# Changing a minibinder against Fusobacterium TnpV, one residue at a time

The target is the TnpV protein from Fusobacterium.

Target sequence: MKKEILAGKEYIVENGLYYPVNKECIFEKMGGAYRLVEIDKEYNVEVLVPDIEFEDIDNSKLNSIGRARLKYLQDYDKDKYLVFIATGELMSHLLSIQEEAEQMRENMLPSMKKEWGLTEQLKIDDQMKWVGLMNNLEATIKEIIFKELVYV

Starting minibinder: MSSKERALEHYGEVQEYLEEVPDPSKEPMRAHIKILLAAGAILLPDDPELAFKIFEEAEELYEELQR

Here is the predicted structure of the unmutated complex.
Amino acid sequence: MKKEILAGKEYIVENGLYYPVNKECIFEKMGGAYRLVEIDKEYNVEVLVPDIEFEDIDNSKLNSIGRARLKYLQDYDKDKYLVFIATGELMSHLLSIQEEAEQMRENMLPSMKKEWGLTEQLKIDDQMKWVGLMNNLEATIKEIIFKELVYV
Amino acid sequence: MSSKERALEHYGEVQEYLEEVPDPSKEPMRAHIKILLAAGAILLPDDPELAFKIFEEAEELYEELQR
């Protein structure tokens, strides 16, 4: 545990972050830390700034399930949405929902194909019926996934 | 989206939530305070007047959380 004094104030330094010993404002009382930032290289001027950032949401990594989950949180569960923003866990949550949805689909698809009679023989015998049933099966699976993973 | 734009977006989302749910439970309220503090800190170099207003809002919520 390393201590430093900067501008007459004492900090505990861990992993490059500065934690004030005497907590004087809300940010500090809530456990906030600072990082040291060089603002003038010529005169070696450095300041402590709050180590706070908002998470970047990479929409290119979201599929239709992830985007639907995000919209549901924003529209219908703002408590969870804002907690995810505050903790920086929103993107990881959306990606986990996408993974769970794919796993759920993979788990349901074989048994539902069997139950619905979606066989290779049907595909050969009546391709248009096979396509129609397959599309309906996919829609049904999507509805289940939304109900169990997205709209909760 | 720049850090400033994202900060303004989340500040607006907190304001909208508090208009709709004026007495949130403690976990969401703590999240609101963290979001306000982050937005204020990010905006401070470019708009100090707004940043200090945001910090005042965070302080009011923090006092409410402590009751």
């Amino acid at each position: 545990m390393k201590k430093e004094i900067l501008a007459g104030k004492e900090y505990i330094v861990e992993n490059g972050l500065y934690y004030p010993v005497n907590k004087e404002c809300i940010f500090e009382k809530m456990g906030g830390a600072y990082r040291l930032v060089e603002i003038d290289k010529e005169y070696n001027v450095e300041v402590l700034v709050p180590d706070i950032e908002f998470e970047d949401i990479d929409n290119s990594k979201l599929n239709s399930i992830g985007r639907a989950r995000l919209k549901y949180l924003q529209d219908y569960d703002k408590d969870k949405y804002l907690v995810f923003i505050a903790t920086g866990e929103l993107m990881s949550h959306l990606l986990s929902i996408q993974e769970e949805a794919e796993q759920m689909r993979e788990n349901m698809l074989p048994s539902m194909k069997k139950e619905w009679g979606l066989t290779e023989q049907l595909k050969i015998d009546d391709q248009m019926k096979w396509v129609g049933l397959m599309n309906n099966l996919e829609a049904t699976i999507k509805e289940i996934i939304f109900k169990e993973l997205v709209y909760v | 989206m720049s850090s400033k734009e994202r900060a303004l977006e989340h500040y607006g989302e907190v304001q909208e939530y508090l208009e709709e749910v004026p007495d949130p439970s403690k976990e969401p309220m703590r999240a609101h305070i963290k979001i306000l503090l982050a937005a204020g800190a990010i905006l401070l170099p470019d708009d100090p007047e707004l940043a200090f207003k945001i910090f005042e809002e965070a302080e009011e919520l923090y006092e409410e959380l402590q009751r």

All structures and binding outcomes here are computed predictions, and none has been measured in an experiment.

## Trial 1: I42N

Ile42, in the binder's second helix, rests against Phe54 in a target loop. With asparagine in its place, the modelled interface deteriorates sharply. The variant has no reliable placement on the target, so its contacts cannot be read. A polar amide is probably a poor substitute for hydrocarbon beside an aromatic ring.

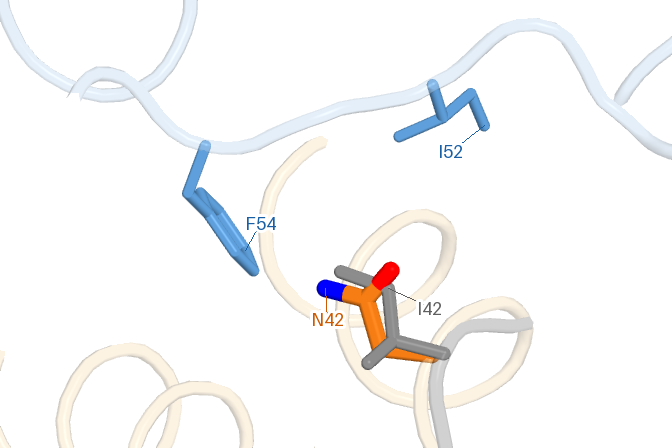
I42N laid onto the earlier pose near target Ile52 and Phe54, with the old side chain gray, the new one orange and target residues blue. Here and below, any dashes link polar atoms that lie close in one sampled model; the text counts only contacts that most of the models share.

## Trial 2: A31P

Ala31, earlier in the same helix, touches the target's helical Val83. Proline here makes the modelled interface deteriorate, and the pose becomes uncertain. Proline lacks the backbone NH needed for helical hydrogen bonding, so it may distort this stretch of the binder.

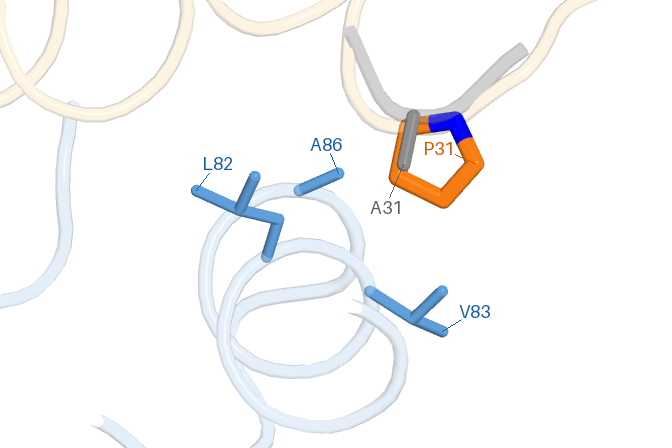
A31P superimposed on the earlier pose, with target Leu82, Val83 and Ala86.

## Trial 3: A39Q

This change puts glutamine at the binder's Ala39, a second-helix residue whose methyl group meets target Phe54. The modelled interface deteriorates greatly, leaving no dependable binding arrangement. The likely trouble is a much longer side chain in a space suited to a methyl.

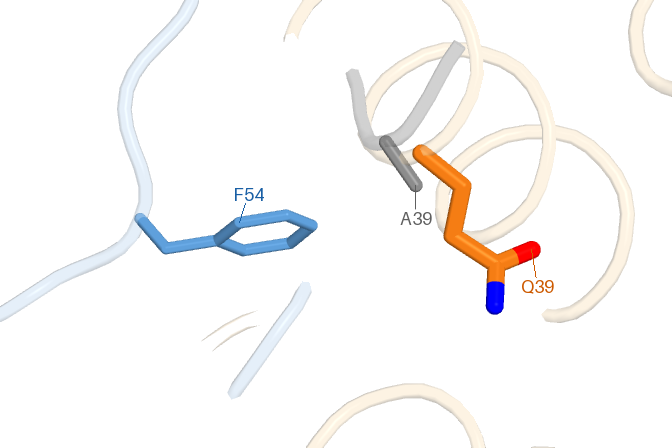
A39Q overlaid on the earlier pose beside target Phe54.

## Trial 4: I35V

Ile35, in the middle of the binder's second helix, reaches both the target's loop residue Phe54 and its helical Leu82, Ile85 and Ala86. Valine keeps the branching but has one carbon fewer. The modelled interface deteriorates severely, and the binder's position is no longer clear. That carbon may be needed to fill the space between loop and helix.

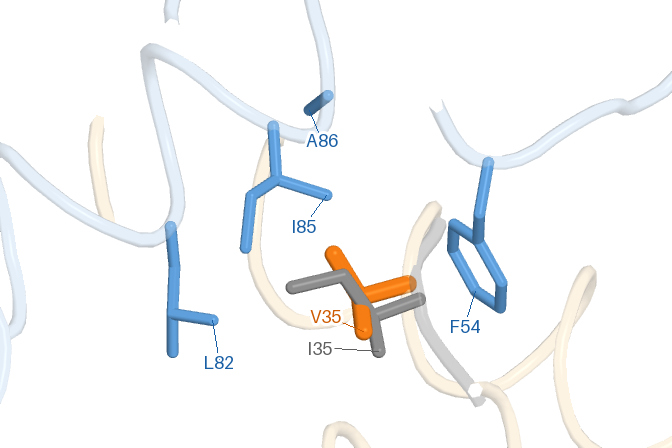
I35V with target Phe54, Leu82, Ile85 and Ala86.

## Trial 5: A39I

The binder's Ala39, next to target Phe54, now becomes isoleucine. A large deterioration of the modelled interface follows, with no trustworthy pose. Since polar glutamine and nonpolar isoleucine both fare badly, size looks like the limit here.

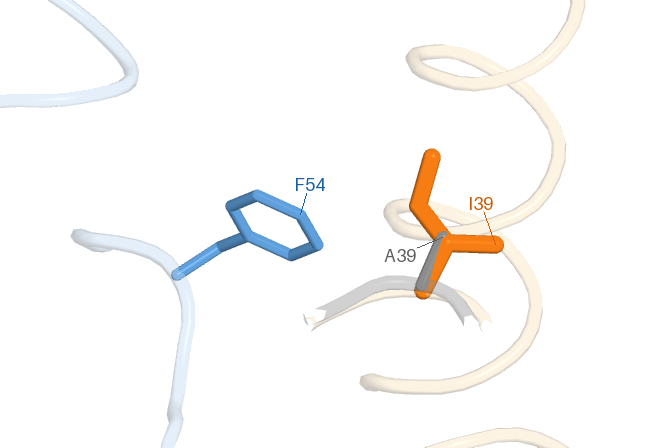
A39I beside target Phe54.

## Trial 6: Y62L

Tyr62, in the binder's third helix, lies across the target's helical Ile26, Lys29 and Met30. When leucine replaces it, the modelled interface deteriorates steeply and the docking is unresolved. Leucine is hydrophobic, but probably cannot cover the same area as a broad ring.

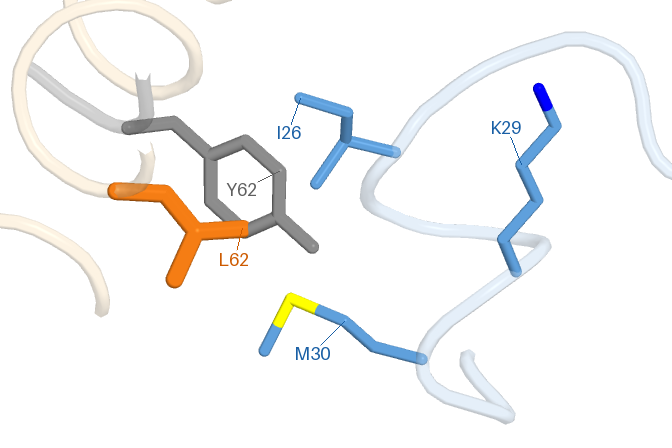
Y62L with target Ile26, Lys29 and Met30.

## Trial 7: I35W

Tryptophan replaces the binder's Ile35 among target Phe54, Leu82, Ile85 and Ala86. The modelled interface deteriorates drastically, and no convincing complex emerges. Where valine may underfill the site, the rigid indole probably overfills it.

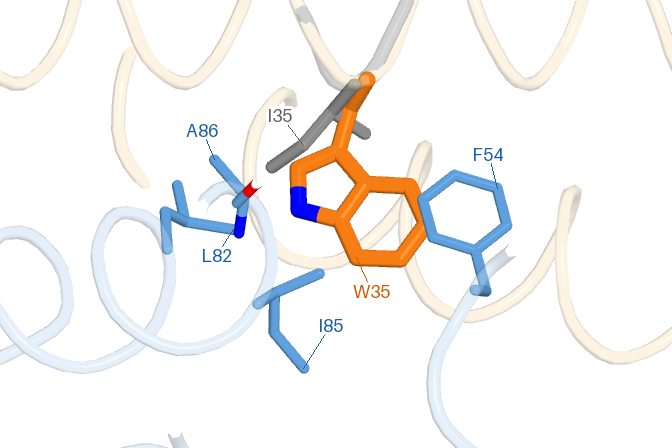
I35W laid onto the earlier pose, with target Phe54, Leu82, Ile85 and Ala86.

## Trial 8: L37F

Leu37, on the binder's second helix, leans on target Phe27. Changing it to phenylalanine makes the modelled interface deteriorate heavily, with the binder's placement in doubt. Aromatic rings can pair well, but they need room and a suitable angle, which this spot may not offer.

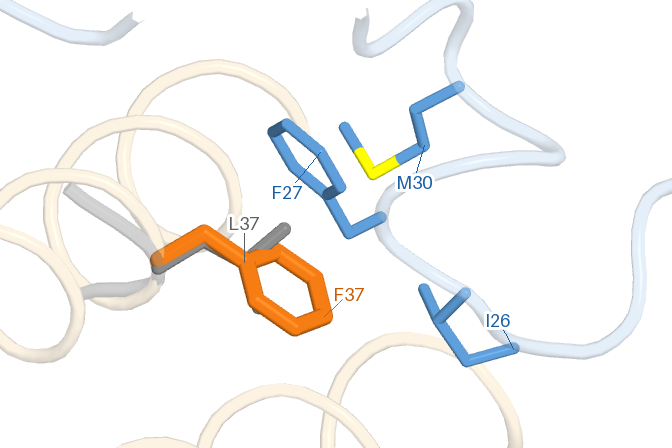
L37F with target Ile26, Phe27 and Met30.

## Trial 9: E13N

Glu13, in the binder's first helix, lies against target Tyr81 and forms a hydrogen bond with it. With asparagine, the modelled interface deteriorates sharply and no pose is well supported. Asparagine can still form hydrogen bonds, but it is shorter and probably offers the tyrosine ring less nonpolar surface.

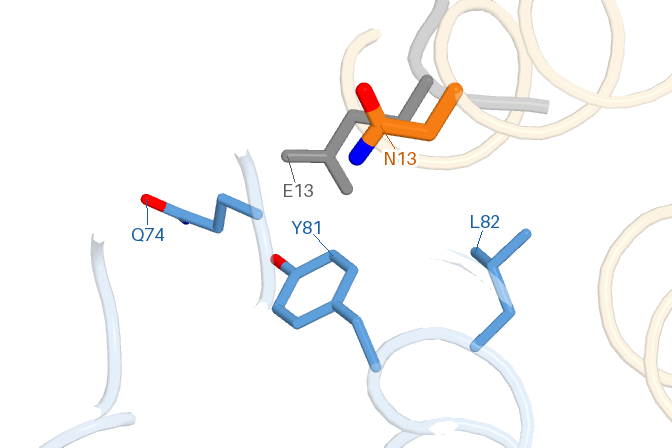
E13N with target Gln74, Tyr81 and Leu82.

## Trial 10: A41F

Ala41, in the binder's second helix, makes no consistent contact with the target. It becomes phenylalanine, and the modelled interface improves. A41F is carried forward as the best design so far.

The new ring meets target Phe27 in a helix, Pro50 in a strand and Ile52 in a loop. It seems to cover a hydrophobic patch beyond alanine's reach, without giving up an existing contact at this position. The gain comes despite the loss of a salt bridge between binder Glu20 and target Lys78.

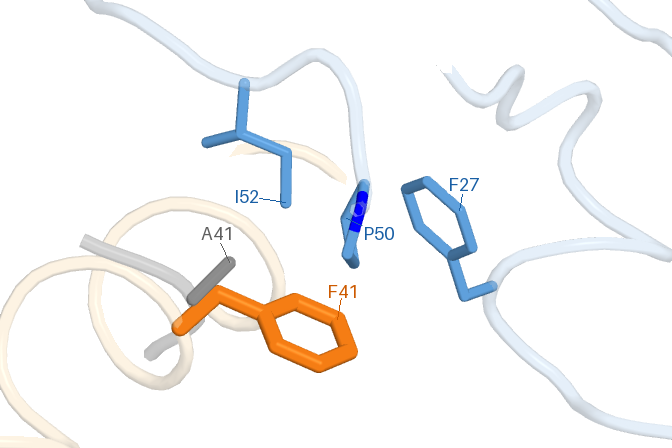
A41F with target Phe27, Pro50 and Ile52.

## Trial 11: A38E

In the design carrying A41F, glutamate replaces Ala38, a second-helix residue touching target Phe54. The modelled interface deteriorates, so alanine stays.

Glu38 contacts target Ile52 as well as Phe54. Meanwhile, binder Lys34 leaves target Met30 to lie against Ala86 and form a hydrogen bond with its backbone. These additions apparently do not repay the cost of putting a charge among hydrophobic side chains, where it is likely to lose contact with water.

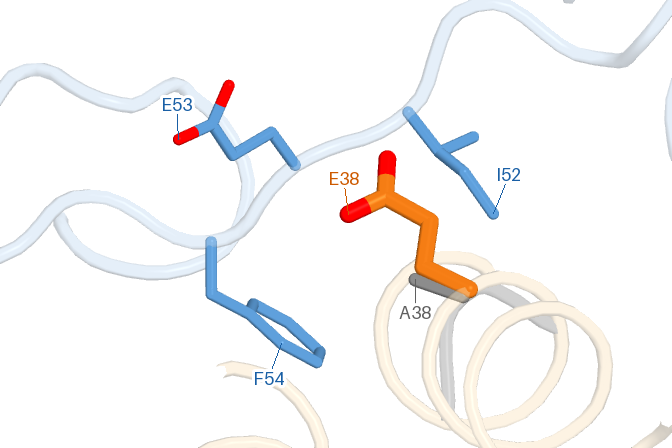
A38E with target Ile52, Glu53 and Phe54.

## Trial 12: E59R

Glu59, in the binder's third helix, sits against target Ile26. Arginine reverses its charge and adds length. Compared with the best design so far, the modelled interface deteriorates greatly, and the pose cannot be trusted. Bulk or charge could be responsible, but the original contact does not tell us which.

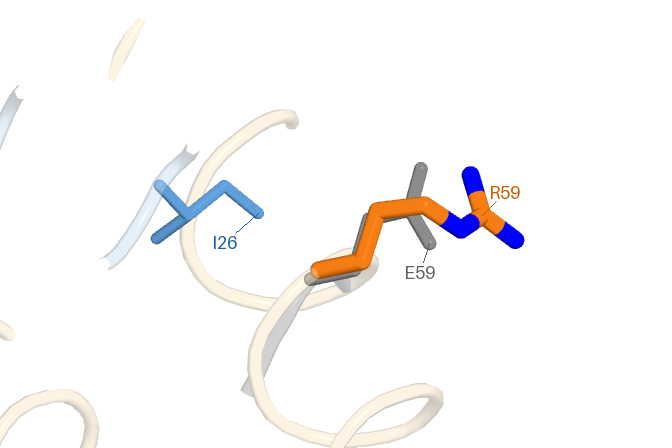
E59R superimposed on the earlier pose near target Ile26.

## Trial 13: E59A

Here the binder's Glu59 is trimmed to alanine, removing most of the side chain that meets target Ile26. The modelled interface deteriorates severely, again without a settled pose. Together with arginine, this suggests that glutamate's particular length or charge matters, though its contact with Ile26 hardly explains so large an effect.

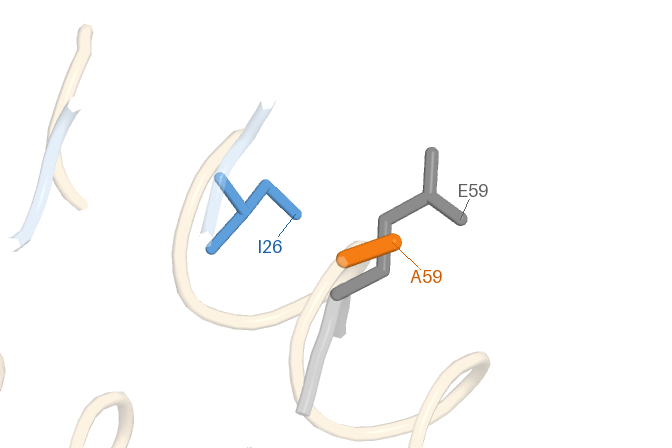
E59A overlaid on the earlier pose near target Ile26.

## Trial 14: E13V

Valine replaces the binder's Glu13, which touches target Tyr81 and is hydrogen-bonded to it. The modelled interface deteriorates relative to the best design so far.

Val13 contacts both Tyr81 and Leu82 on the target, but cannot make the hydrogen bond. Its short side chain may bury too little surface to compensate, and branching so close to the backbone is also unfavorable in a helix.

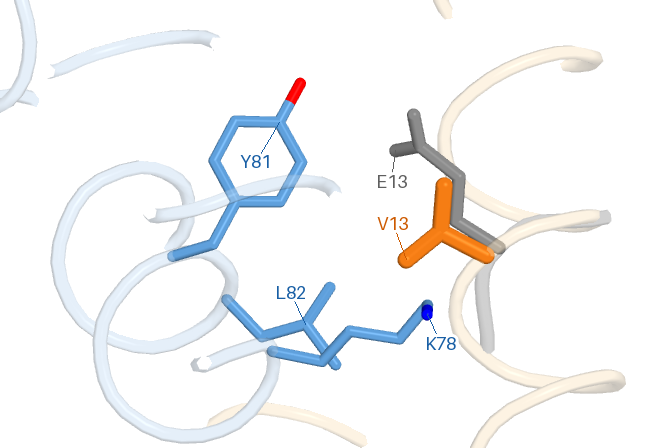
E13V with target Lys78, Tyr81 and Leu82.

## Trial 15: E13L

The binder's Glu13, hydrogen-bonded to target Tyr81, now becomes leucine. The modelled interface improves, and E13L joins A41F in the best design so far.

Like valine, Leu13 touches target Tyr81 and Leu82, but it reaches farther and suits a helix better. Across the variants, reach and nonpolar surface seem to matter more than the hydrogen bond. Elsewhere, binder Glu20 regains its salt bridge with target Lys78, while binder Ala31 and Ala38 pick up target Leu82 and Ile52, respectively, suggesting a closer overall fit.

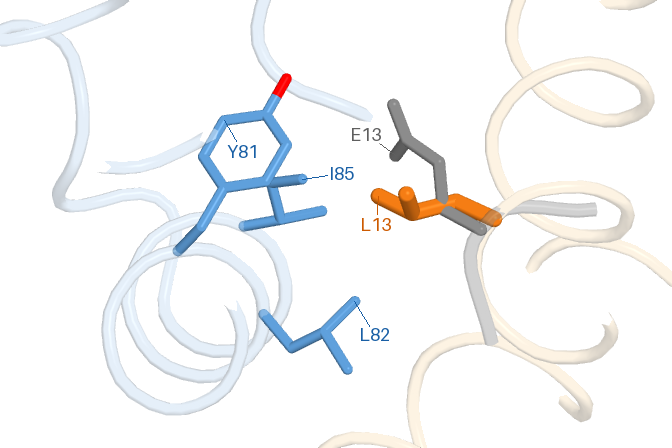
E13L with target Tyr81, Leu82 and Ile85.

## Trial 16: A7M

Ala7, in the binder's first helix, touches target Phe54. Adding A7M to the design with A41F and E13L makes the modelled interface deteriorate steeply, and no credible pose remains. Methionine is flexible and nonpolar, yet probably too long for this spot, echoing the apparent size limit at binder position 39.

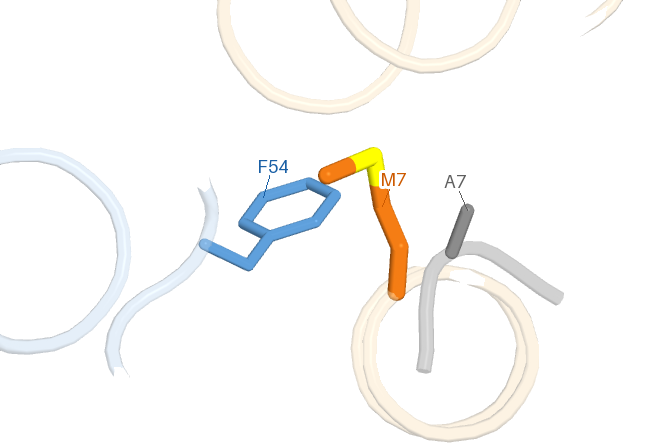
A7M laid onto the earlier pose beside target Phe54.

## Trial 17: Y62Q

Glutamine takes the place of binder Tyr62, whose side chain spans target Ile26, Lys29 and Met30. The result is a large deterioration of the modelled interface, with an uncertain placement. Neither leucine's hydrocarbon nor glutamine's polar tip substitutes for tyrosine, which points to the ring's breadth as the useful feature.

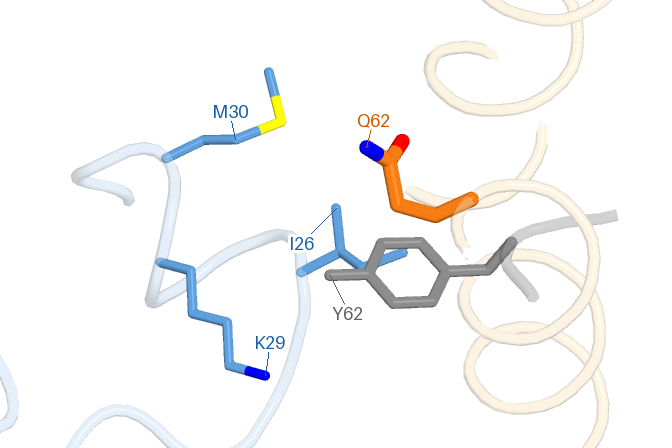
Y62Q with target Ile26, Lys29 and Met30.

## Trial 18: I35L

Leucine replaces the binder's Ile35, keeping the same atoms but moving the branch point in the side chain that meets target Phe54, Leu82, Ile85 and Ala86. The modelled interface deteriorates drastically, and the binding arrangement is left undetermined. Smaller, larger and equal-sized hydrophobic replacements all fare badly, so the site appears to select for isoleucine's shape.

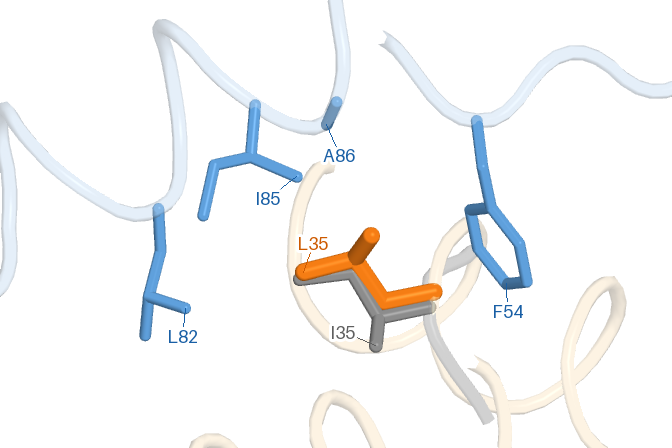
I35L with target Phe54, Leu82, Ile85 and Ala86.

## The resulting design

The best design overall carries A41F and E13L. Its modelled interface is confidently predicted and greatly improved over the start.

Final sequence: MSSKERALEHYGLVQEYLEEVPDPSKEPMRAHIKILLAAGFILLPDDPELAFKIFEEAEELYEELQR

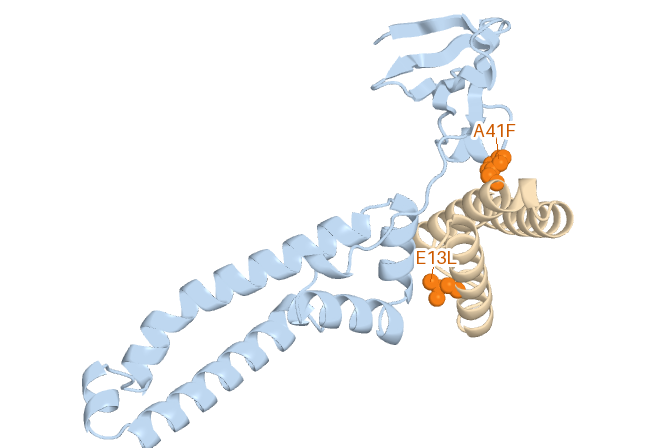
The whole final complex, with the target pale blue, the binder pale orange and the side chains that differ from the start as orange spheres.

## What this target wants from a binder

The predictions favor a closely fitted, mostly hydrophobic surface around target Phe54 and the helix bearing Leu82, Ile85 and Ala86. On the binder, that means isoleucine at 35, a nonpolar side chain such as isoleucine at 42, and small alanines at 7, 31, 38 and 39.

Against the target's Ile26, Phe27, Lys29 and Met30, they favor keeping binder Leu37, Glu59 and Tyr62. Added hydrophobic surface helps at binder position 41, where phenylalanine reaches target Phe27, Pro50 and Ile52, and at 13, where leucine covers target Tyr81 and Leu82.

Polar contacts complete the modelled interface: binder Arg6 pairs with target Asp56, binder Glu16 and Glu20 pair with target Lys78, and binder Tyr17 forms a hydrogen bond with target Asp79. These binder positions go unchanged, so their individual worth is unknown.

The predictions argue against crowding target Phe54 or placing new polar groups beside it. On the binder, they also disfavor proline at 31, short side chains at 13, phenylalanine at 37, removing the ring at 62, and even conservative swaps at 35.